Side-chain swaps in a minibinder against a Solobacterium PTS IIA component

The target was the glucose-subfamily IIA component of the PTS system from Solobacterium.

Target sequence: MFLFHKKSMIYSPCDGTFKPLSEVKDEVFSKELMGKGFAVVPINGDIHSPVDGKVTMVFPTKHAIGITDRNNIEYILHIGIDTVQLKGAGFNVCVQEGDSVKAGDLLVNCDLAILKQAGYQTDVLVIVTNHKDVRIKQAGNLKVKEEIAYCENI

Starting binder sequence: SKEELRRAFKKLLQDLLQFLKDKLKEYKAKGNGKHPELIDAMKDTIKKTEELIEAVENGEGTQRDQVIEAFRLWDAVSIIKVEFRKKLAEDAQ

The two are predicted to dock like this:
């Protein structure tokens, strides 16, 4: 039995299909070397905040966004695999560094066709970089703002 | 606590460093003395990862900047990885 305030809830960033990190086609992510988390294979390019927090970084190449929650847990939303090489092509960011966001807020409109035509995997990764334990609640087909995982606040 | 979060991040960076060192050995073996520029780029990335771990240990910089640097280091490795595969394929022709 868990008290509600002891968990930091993590929601799906997009409509799509759950994929455990172990199945992601990148050794660093699949071995959890950048942190624990999960992926969602999106059905459309609308990518939303998975958490309540503050945008701490929009990467120069716009393929990744950093968010810090009220418990100082750091999240990286990473769109696609090896997509730093697109140098921003296909990423239309809707927020800026310093913005407060809630789970479900639109962060990026990603042109999935550009990624797919260039041969990139489109997995949207939610990575927790500074917490040792991320618990998965559900898998399968997901909608934006469905509860997918949590971190215990201890 | 903030210290528990810092320890978790440091551990993650230590594991990443070991992975990069293992990758360097793999690239040296597969490259058979060729492509020193890619080997040097990997060594530079390893050195910067060591420097980041030291900065985290010493409390230098913000958590935000440290996380961003870790991802920039992995972005650099992603670029090296792609180029190395291309060079190996060219060597095999």
């Amino acid at each position: 039995m868990f008290l509600f305030h002891k968990k930091s809830m993590i929601y799906s960033p997009c409509d799509g299909t759950f994929k455990p990190l172990s199945e992601v086609k990148d050794e660093v992510f699949s071995k959890e070397l950048m942190g624990k988390g999960f992926a969602v294979v999106p059905i459309n390019g609308d990518i939303h905040s998975p958490v309540d927090g503050k945008v701490t970084m929009v990467f120069p190449t716009k393929h990744a966004i950093g968010i810090t929650d009220r418990n100082n847990i750091e999240y990286i939303l990473h769109i696609g695999i090896d997509t730093v090489q697109l140098k921003g092509a296909g990423f239309n960011v809707c927020v800026q560094e310093g913005d407060s966001v809630k789970a479900g807020d639109l962060l990026v409109n990603c042109d999935l066709a550009i990624l797919k035509q260039a041969g990139y995997q489109t997995d949207v990764l939610v990575i927790v970089t500074n917490h040792k334990d991320v618990r998965i609640k559900q898998a399968g087909n997901l909608k934006v703002k469905e509860e997918i995982a949590y971190c215990e606040n201890i | 606590s903030k210290e528990e979060l810092r320890r978790a991040f440091k551990k993650l960076l230590q594991d990443l460093l070991q992975f990069l060192k293992d990758k360097l050995k793999e690239y040296k073996a597969k490259g058979n003395g060729k492509h020193p520029e890619l080997i040097d780029a990997m060594k530079d990335t390893i050195k910067k990862t060591e420097e980041l771990i030291e900065a985290v240990e010493n409390g230098e910089g913000t958590q935000r900047d440290q996380v961003i640097e870790a991802f920039r280091l992995w972005d650099a490795v992603s670029i090296i990885k792609v180029e190395f595969r291309k060079k190996l394929a060219e060597d095999a022709q």

All structures and binding outcomes described here were computed, not measured.

The first variant, K81R in the binder's third helix, was predicted to be tolerated. Lysine had formed salt bridges with the target's D26 and D82. Arginine kept the bridge to D26 and traded the other for packing against V28, so either positive side chain seemed to suit these acidic loops. The starting binder remained the best design so far.

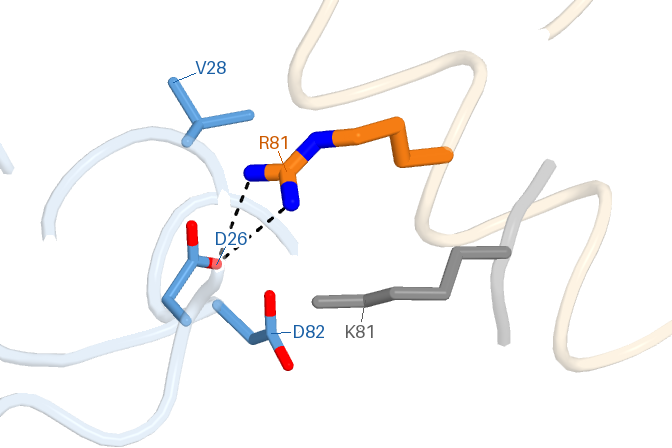
Binder swap K81R, with the old side chain in gray, the new one in orange and target residues D26, V28 and D82 in blue. These views use one predicted model apiece and draw its polar contacts as dashes; the text goes by what most predictions agree on, which may be fewer bonds.

F19N, in the first helix, was predicted to be severely damaging. The phenylalanine ring had rested against the target's E27, V28 and L33, whereas asparagine found no lasting partner. A small polar group probably could not cover this largely nonpolar patch. F19 stayed.

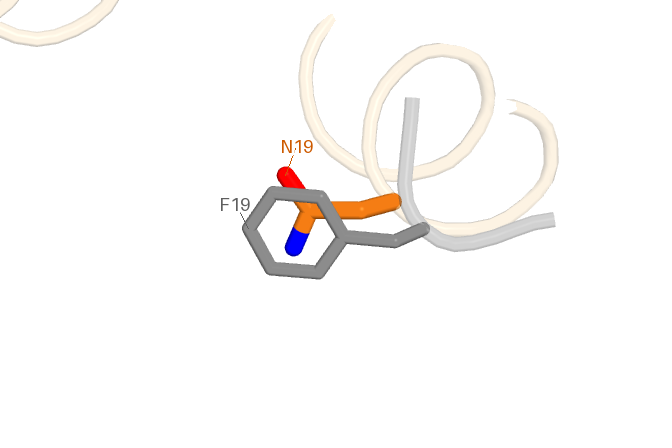
Binder swap F19N, with the old binder overlaid on the new pose and no target residue near enough to draw.

Together, L12Y in the first helix and V82H in the third were predicted to be tolerated. L12 had touched the target's L33, M34 and T129. Tyrosine gave up L33, reached G35 and hydrogen-bonded to the backbone of H131, while histidine lay against the target's Q85 as valine had. The pair brought no net gain and was not kept.

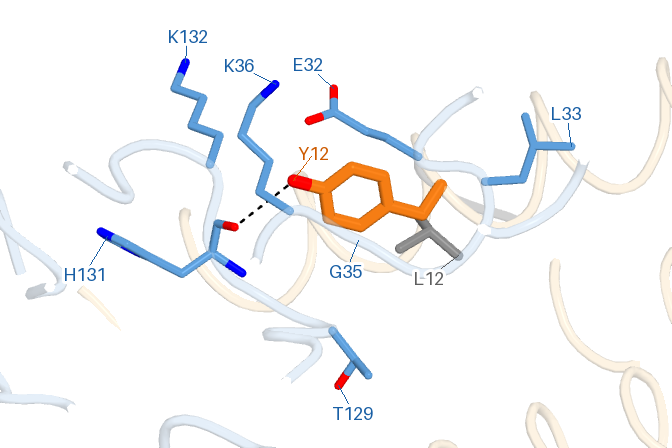
Binder swap L12Y among target residues including L33, G35, T129 and H131.

I68W, in the third helix, was also predicted to be tolerated. Isoleucine had touched only the target's M57, and tryptophan extended across F59 and P60 too. There was evidently room for a large ring, but covering more surface did not improve the design, so I68 stayed.

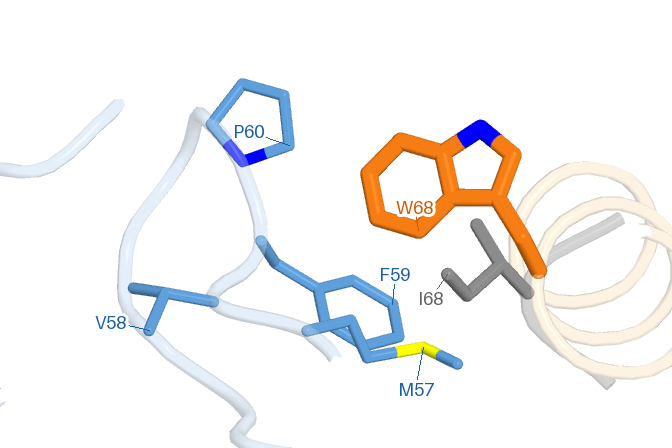
Binder swap I68W beside target residues M57, F59 and P60.

The prediction for L16V, in the first helix, was that it would be damaging. Leucine had only grazed the target's L33 and M34, and valine settled against L33, which hardly explains a loss. Elsewhere, the binder's A8 and F9 came away from the target's N130. Valine favors helices less than leucine does and may have disturbed this one. The swap was dropped.

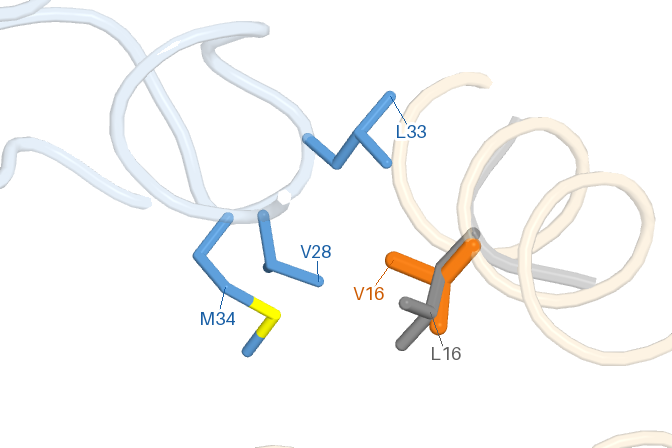
Binder swap L16V near target residues V28, L33 and M34.

F9T, in the same helix, was predicted to be advantageous. Phenylalanine had leaned on the target's N130, while threonine made no persistent contact. In the third helix, however, the binder's Q63 gained a hydrogen bond to the backbone of target T129, and its R64 gained a salt bridge with target E74. Removing the bulky ring may have let the binder seat itself better. This variant became the best design so far.

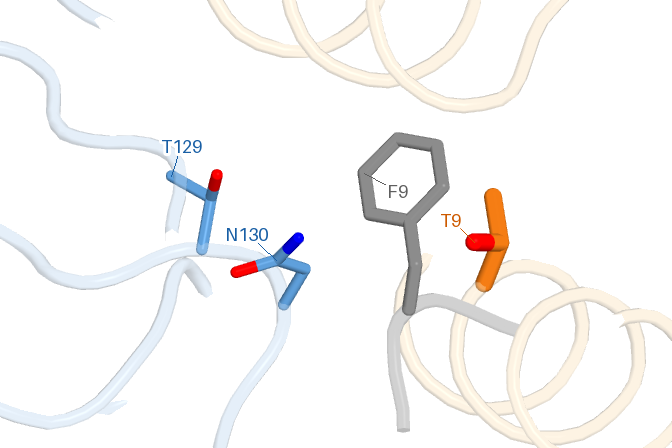
Binder swap F9T near target residues T129 and N130.

Combining I68P and F71M in the third helix was predicted to be highly damaging. Proline still touched the target's M57. F71 had filled a broad hydrophobic patch formed by the target's F29, M34, F59, I76, I127 and T129, but methionine reached only M57, F59 and I76. Reduced packing could be responsible, as could proline's tendency to break helices, and this variant could not separate the two. Neither swap was kept.

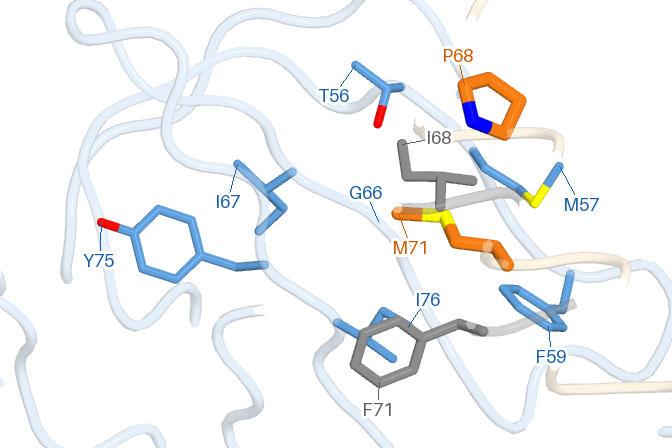
Binder swaps F71M and I68P near target residues including M57, F59 and I76, with the old binder overlaid on the new pose.

I79N, further along that helix, was predicted to be strongly damaging. Isoleucine had packed against the target's V84 and Q85, with a backbone hydrogen bond to Q85. Asparagine hydrogen-bonded to Q85 but lost the packing. A polar contact was apparently a poor substitute for nonpolar cover over V84, and I79 was retained.

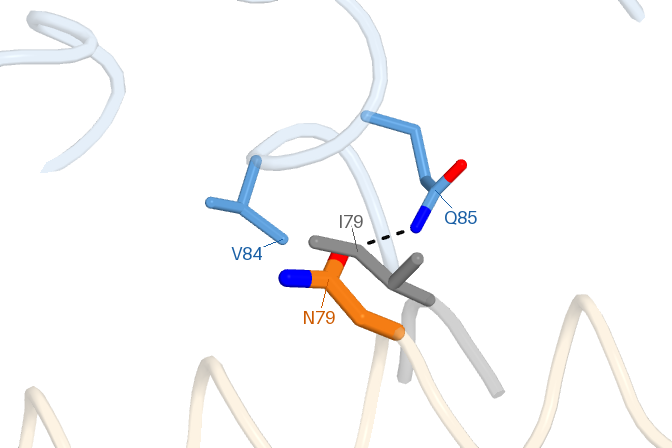
Binder swap I79N beside target residues V84 and Q85.

R72S, also in the third helix, was predicted to be very damaging. Arginine had lain against the target's F59, and serine had no stable contact. Arginine's long chain and flat tip can both pack on an aromatic ring, so the loss probably reflected serine's lack of reach. The swap was discarded.

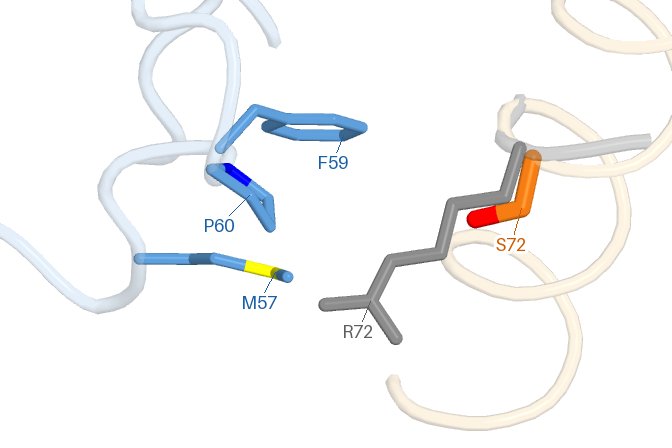
Binder swap R72S near target residues M57, F59 and P60.

W74Y, in the middle of that helix, was predicted to be advantageous. Tryptophan had hydrogen-bonded to the target's D26 and packed against D26, V28, F29 and M34. Tyrosine kept all of this except the M34 contact. The contacts do not explain the gain, although the smaller ring may have fitted more comfortably while still offering a donor to the aspartate. The variant carrying F9T and W74Y became the best design so far.

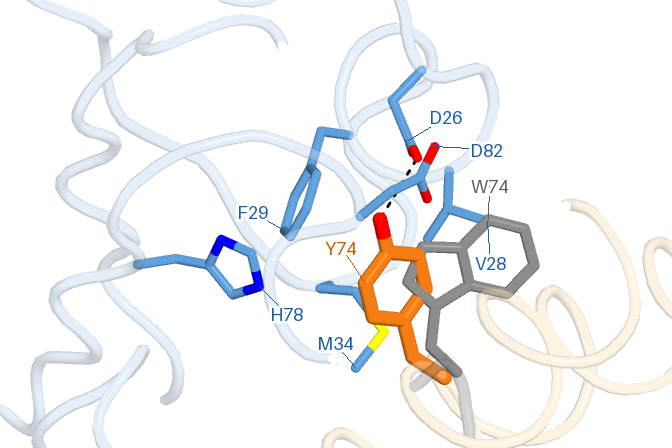
Binder swap W74Y among target residues including D26, V28, F29 and M34.

Next door, D75R was predicted to be severely damaging. Aspartate had hydrogen-bonded to the target's H63 and touched V84. Arginine kept only the V84 contact, the binder shifted, and the links from its Q63 and R64 to the target's T129 and E74 broke. A short hydrogen-bond acceptor seemed to suit the histidine far better than a long, positive donor. D75 stayed.

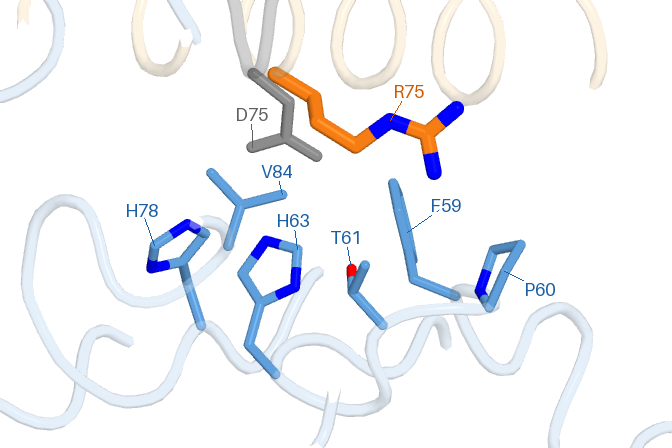
Binder swap D75R near target residues including H63, H78 and V84.

Y74A was predicted to be damaging. Alanine touched only the target's M34, giving up tyrosine's hydrogen bond to D26 and its packing on D26, V28 and F29. The binder's Q63 and R64 again lost their links to the target's T129 and E74. Smaller was therefore not simply better here: the site appeared to favor a ring bearing a hydrogen-bond donor, and tyrosine was kept.

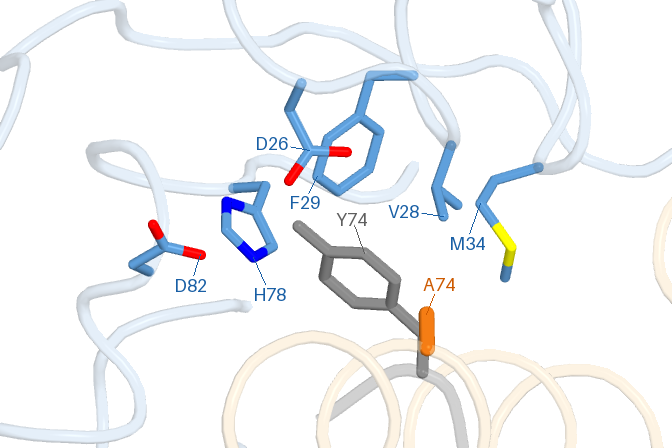
Binder swap Y74A near target residues including D26, V28, F29 and M34.

The variant carrying I68T was predicted to be tolerated. Threonine only brushed the target's M57, where isoleucine had packed against it. Since neither enlarging nor shrinking this side chain had mattered much, it probably contributed little. The best design so far was unchanged.

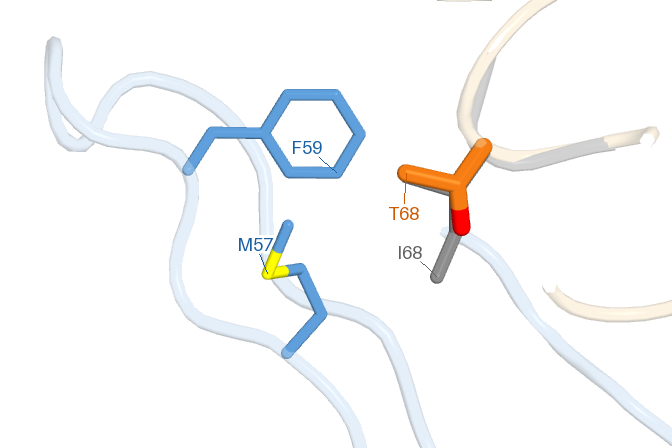
Binder swap I68T beside target residues M57 and F59.

S78H, in the third helix, was predicted to be highly damaging. Serine had made a hydrogen bond to the target's D82. Histidine bonded to both D26 and D82 and added a backbone hydrogen bond to Q85, while the binder's V82 lost contact with target D82. These mostly richer contacts do not account for the result, though the ring may have crowded a tight polar site. The swap was not kept.

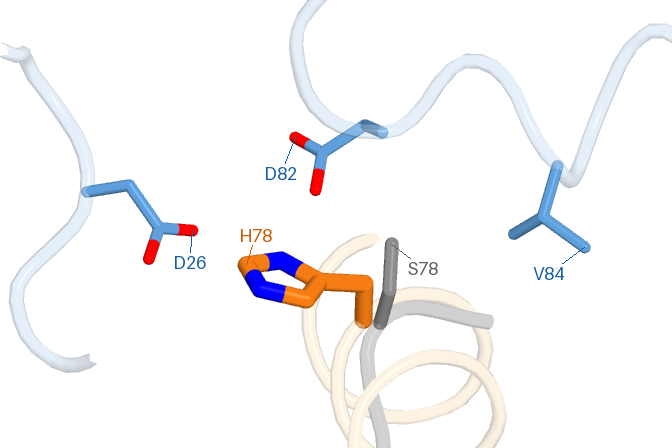
Binder swap S78H among target residues D26, D82 and V84.

At the same position, S78K was predicted to be damaging, though less so. Lysine replaced serine's bond to target D82 with hydrogen bonds to the target's H78 and, through its backbone, Q85, and it packed on V84. Meanwhile the binder's K81 lost its salt bridge with target D26. Both larger residues had fared worse, suggesting that small size mattered, and serine stayed.

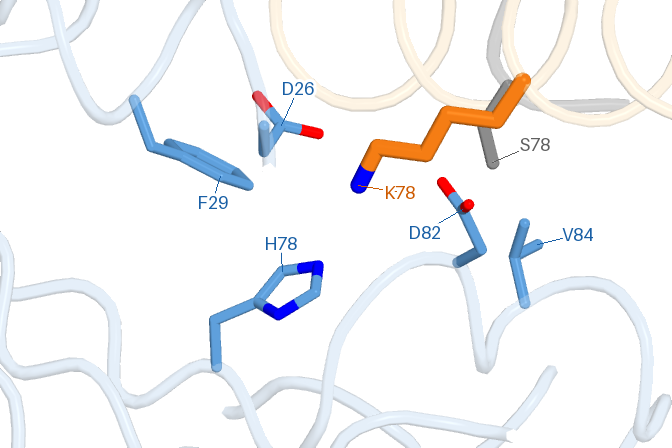
Binder swap S78K among target residues including D26, H78, D82 and V84.

Making F19E and F71K together was predicted to be severely damaging. F19 had covered the target's E27, V28 and L33, and F71 the hydrophobic patch around F59 and I76. The variant could not be placed reliably on the target, so its new contacts were unknown. Burying charges against nonpolar surfaces is generally costly, but neither swap could be singled out, and both were dropped.

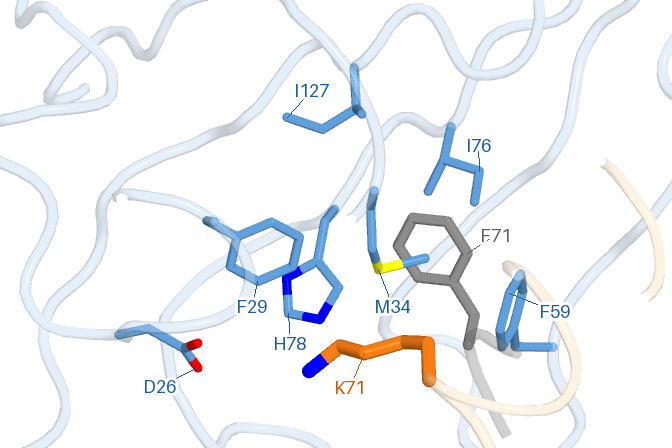
Binder swap F71K near target residues including F29, M34, F59 and I76.

On its own, F71L was predicted to be damaging. Leucine held on to the target's F59 and I76 but lost phenylalanine's contacts with F29, M34, I127 and T129. Being hydrophobic was apparently not enough, and the breadth of the aromatic ring seemed necessary to span this patch. F71 was retained.

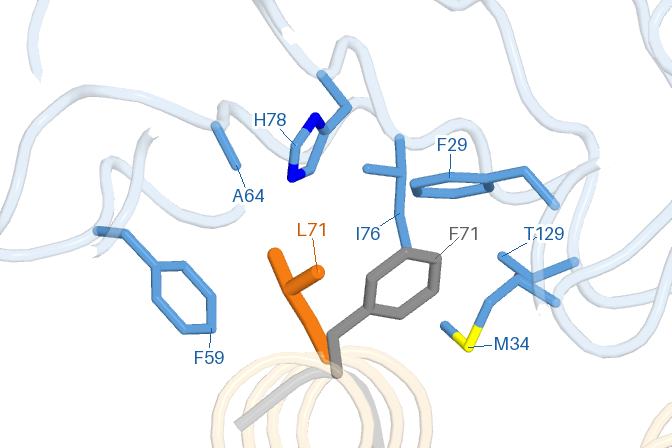
Binder swap F71L among target residues including F29, M34, F59 and I76.

L12R paired with R72F was predicted to be advantageous. In the best design so far, L12 had touched only the target's M34. Arginine stretched along L33, M34 and G35 and hydrogen-bonded to the backbone of T129. At binder position 72, arginine by then only skimmed the target's M57 and F59, whereas phenylalanine packed against both and P60. Each change was chemically plausible, but neither was tested alone, so the credit belonged to the pair. Both were kept.

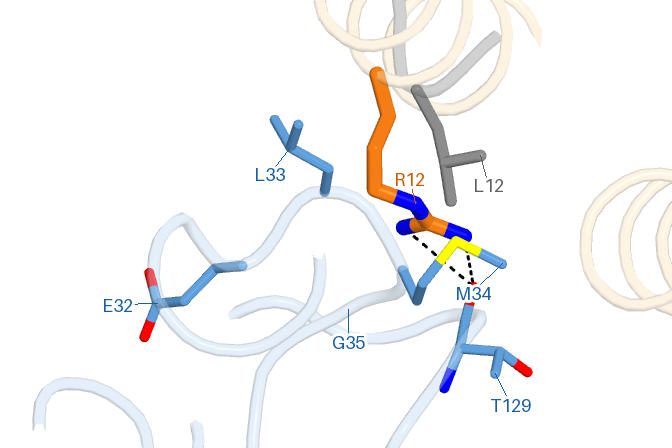
Binder swap L12R beside target residues including L33, M34, G35 and T129.

That variant was the best overall. It carried F9T, L12R, R72F and W74Y, had a confidently modelled interface, and was predicted to bind far better than the starting design.

Final binder sequence: SKEELRRATKKRLQDLLQFLKDKLKEYKAKGNGKHPELIDAMKDTIKKTEELIEAVENGEGTQRDQVIEAFFLYDAVSIIKVEFRKKLAEDAQ

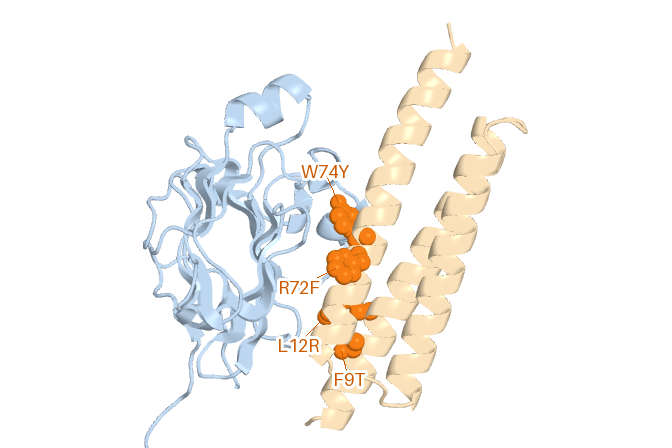
The final complex, with the target in pale blue, the binder in pale orange and the side chains that differ from the start as orange spheres.

For this target, the predictions favored a hydrophobic center with well-fitted polar contacts around it. The binder's third helix carried most of the interface. It needed a broad aromatic ring at 71 for the target's F29, M34, F59 and I76, tyrosine at 74 for D26, V28 and F29, and a nonpolar side chain at 79 for V84. Position 72 called for enough bulk to reach the target's F59, with phenylalanine favored in combination with arginine at 12. Among the polar positions, aspartate at 75 suited the target's H63, a small serine at 78 suited D82, and either lysine or arginine at 81 suited D26. In the first helix, the predictions favored phenylalanine at 19 over the target's V28 and L33, leucine at 16 and threonine at 9, while position 68 in the third helix accepted both larger and smaller residues.

The predictions argued against shrinking the rings at 19 and 71, stripping 72 or 74 down to a tiny side chain, making 79 polar, reversing the charge at 75 or enlarging 78. Proline at 68 and charges at 19 and 71 also looked risky, though they were seen only in paired swaps. Extra contacts alone did not reliably improve a design.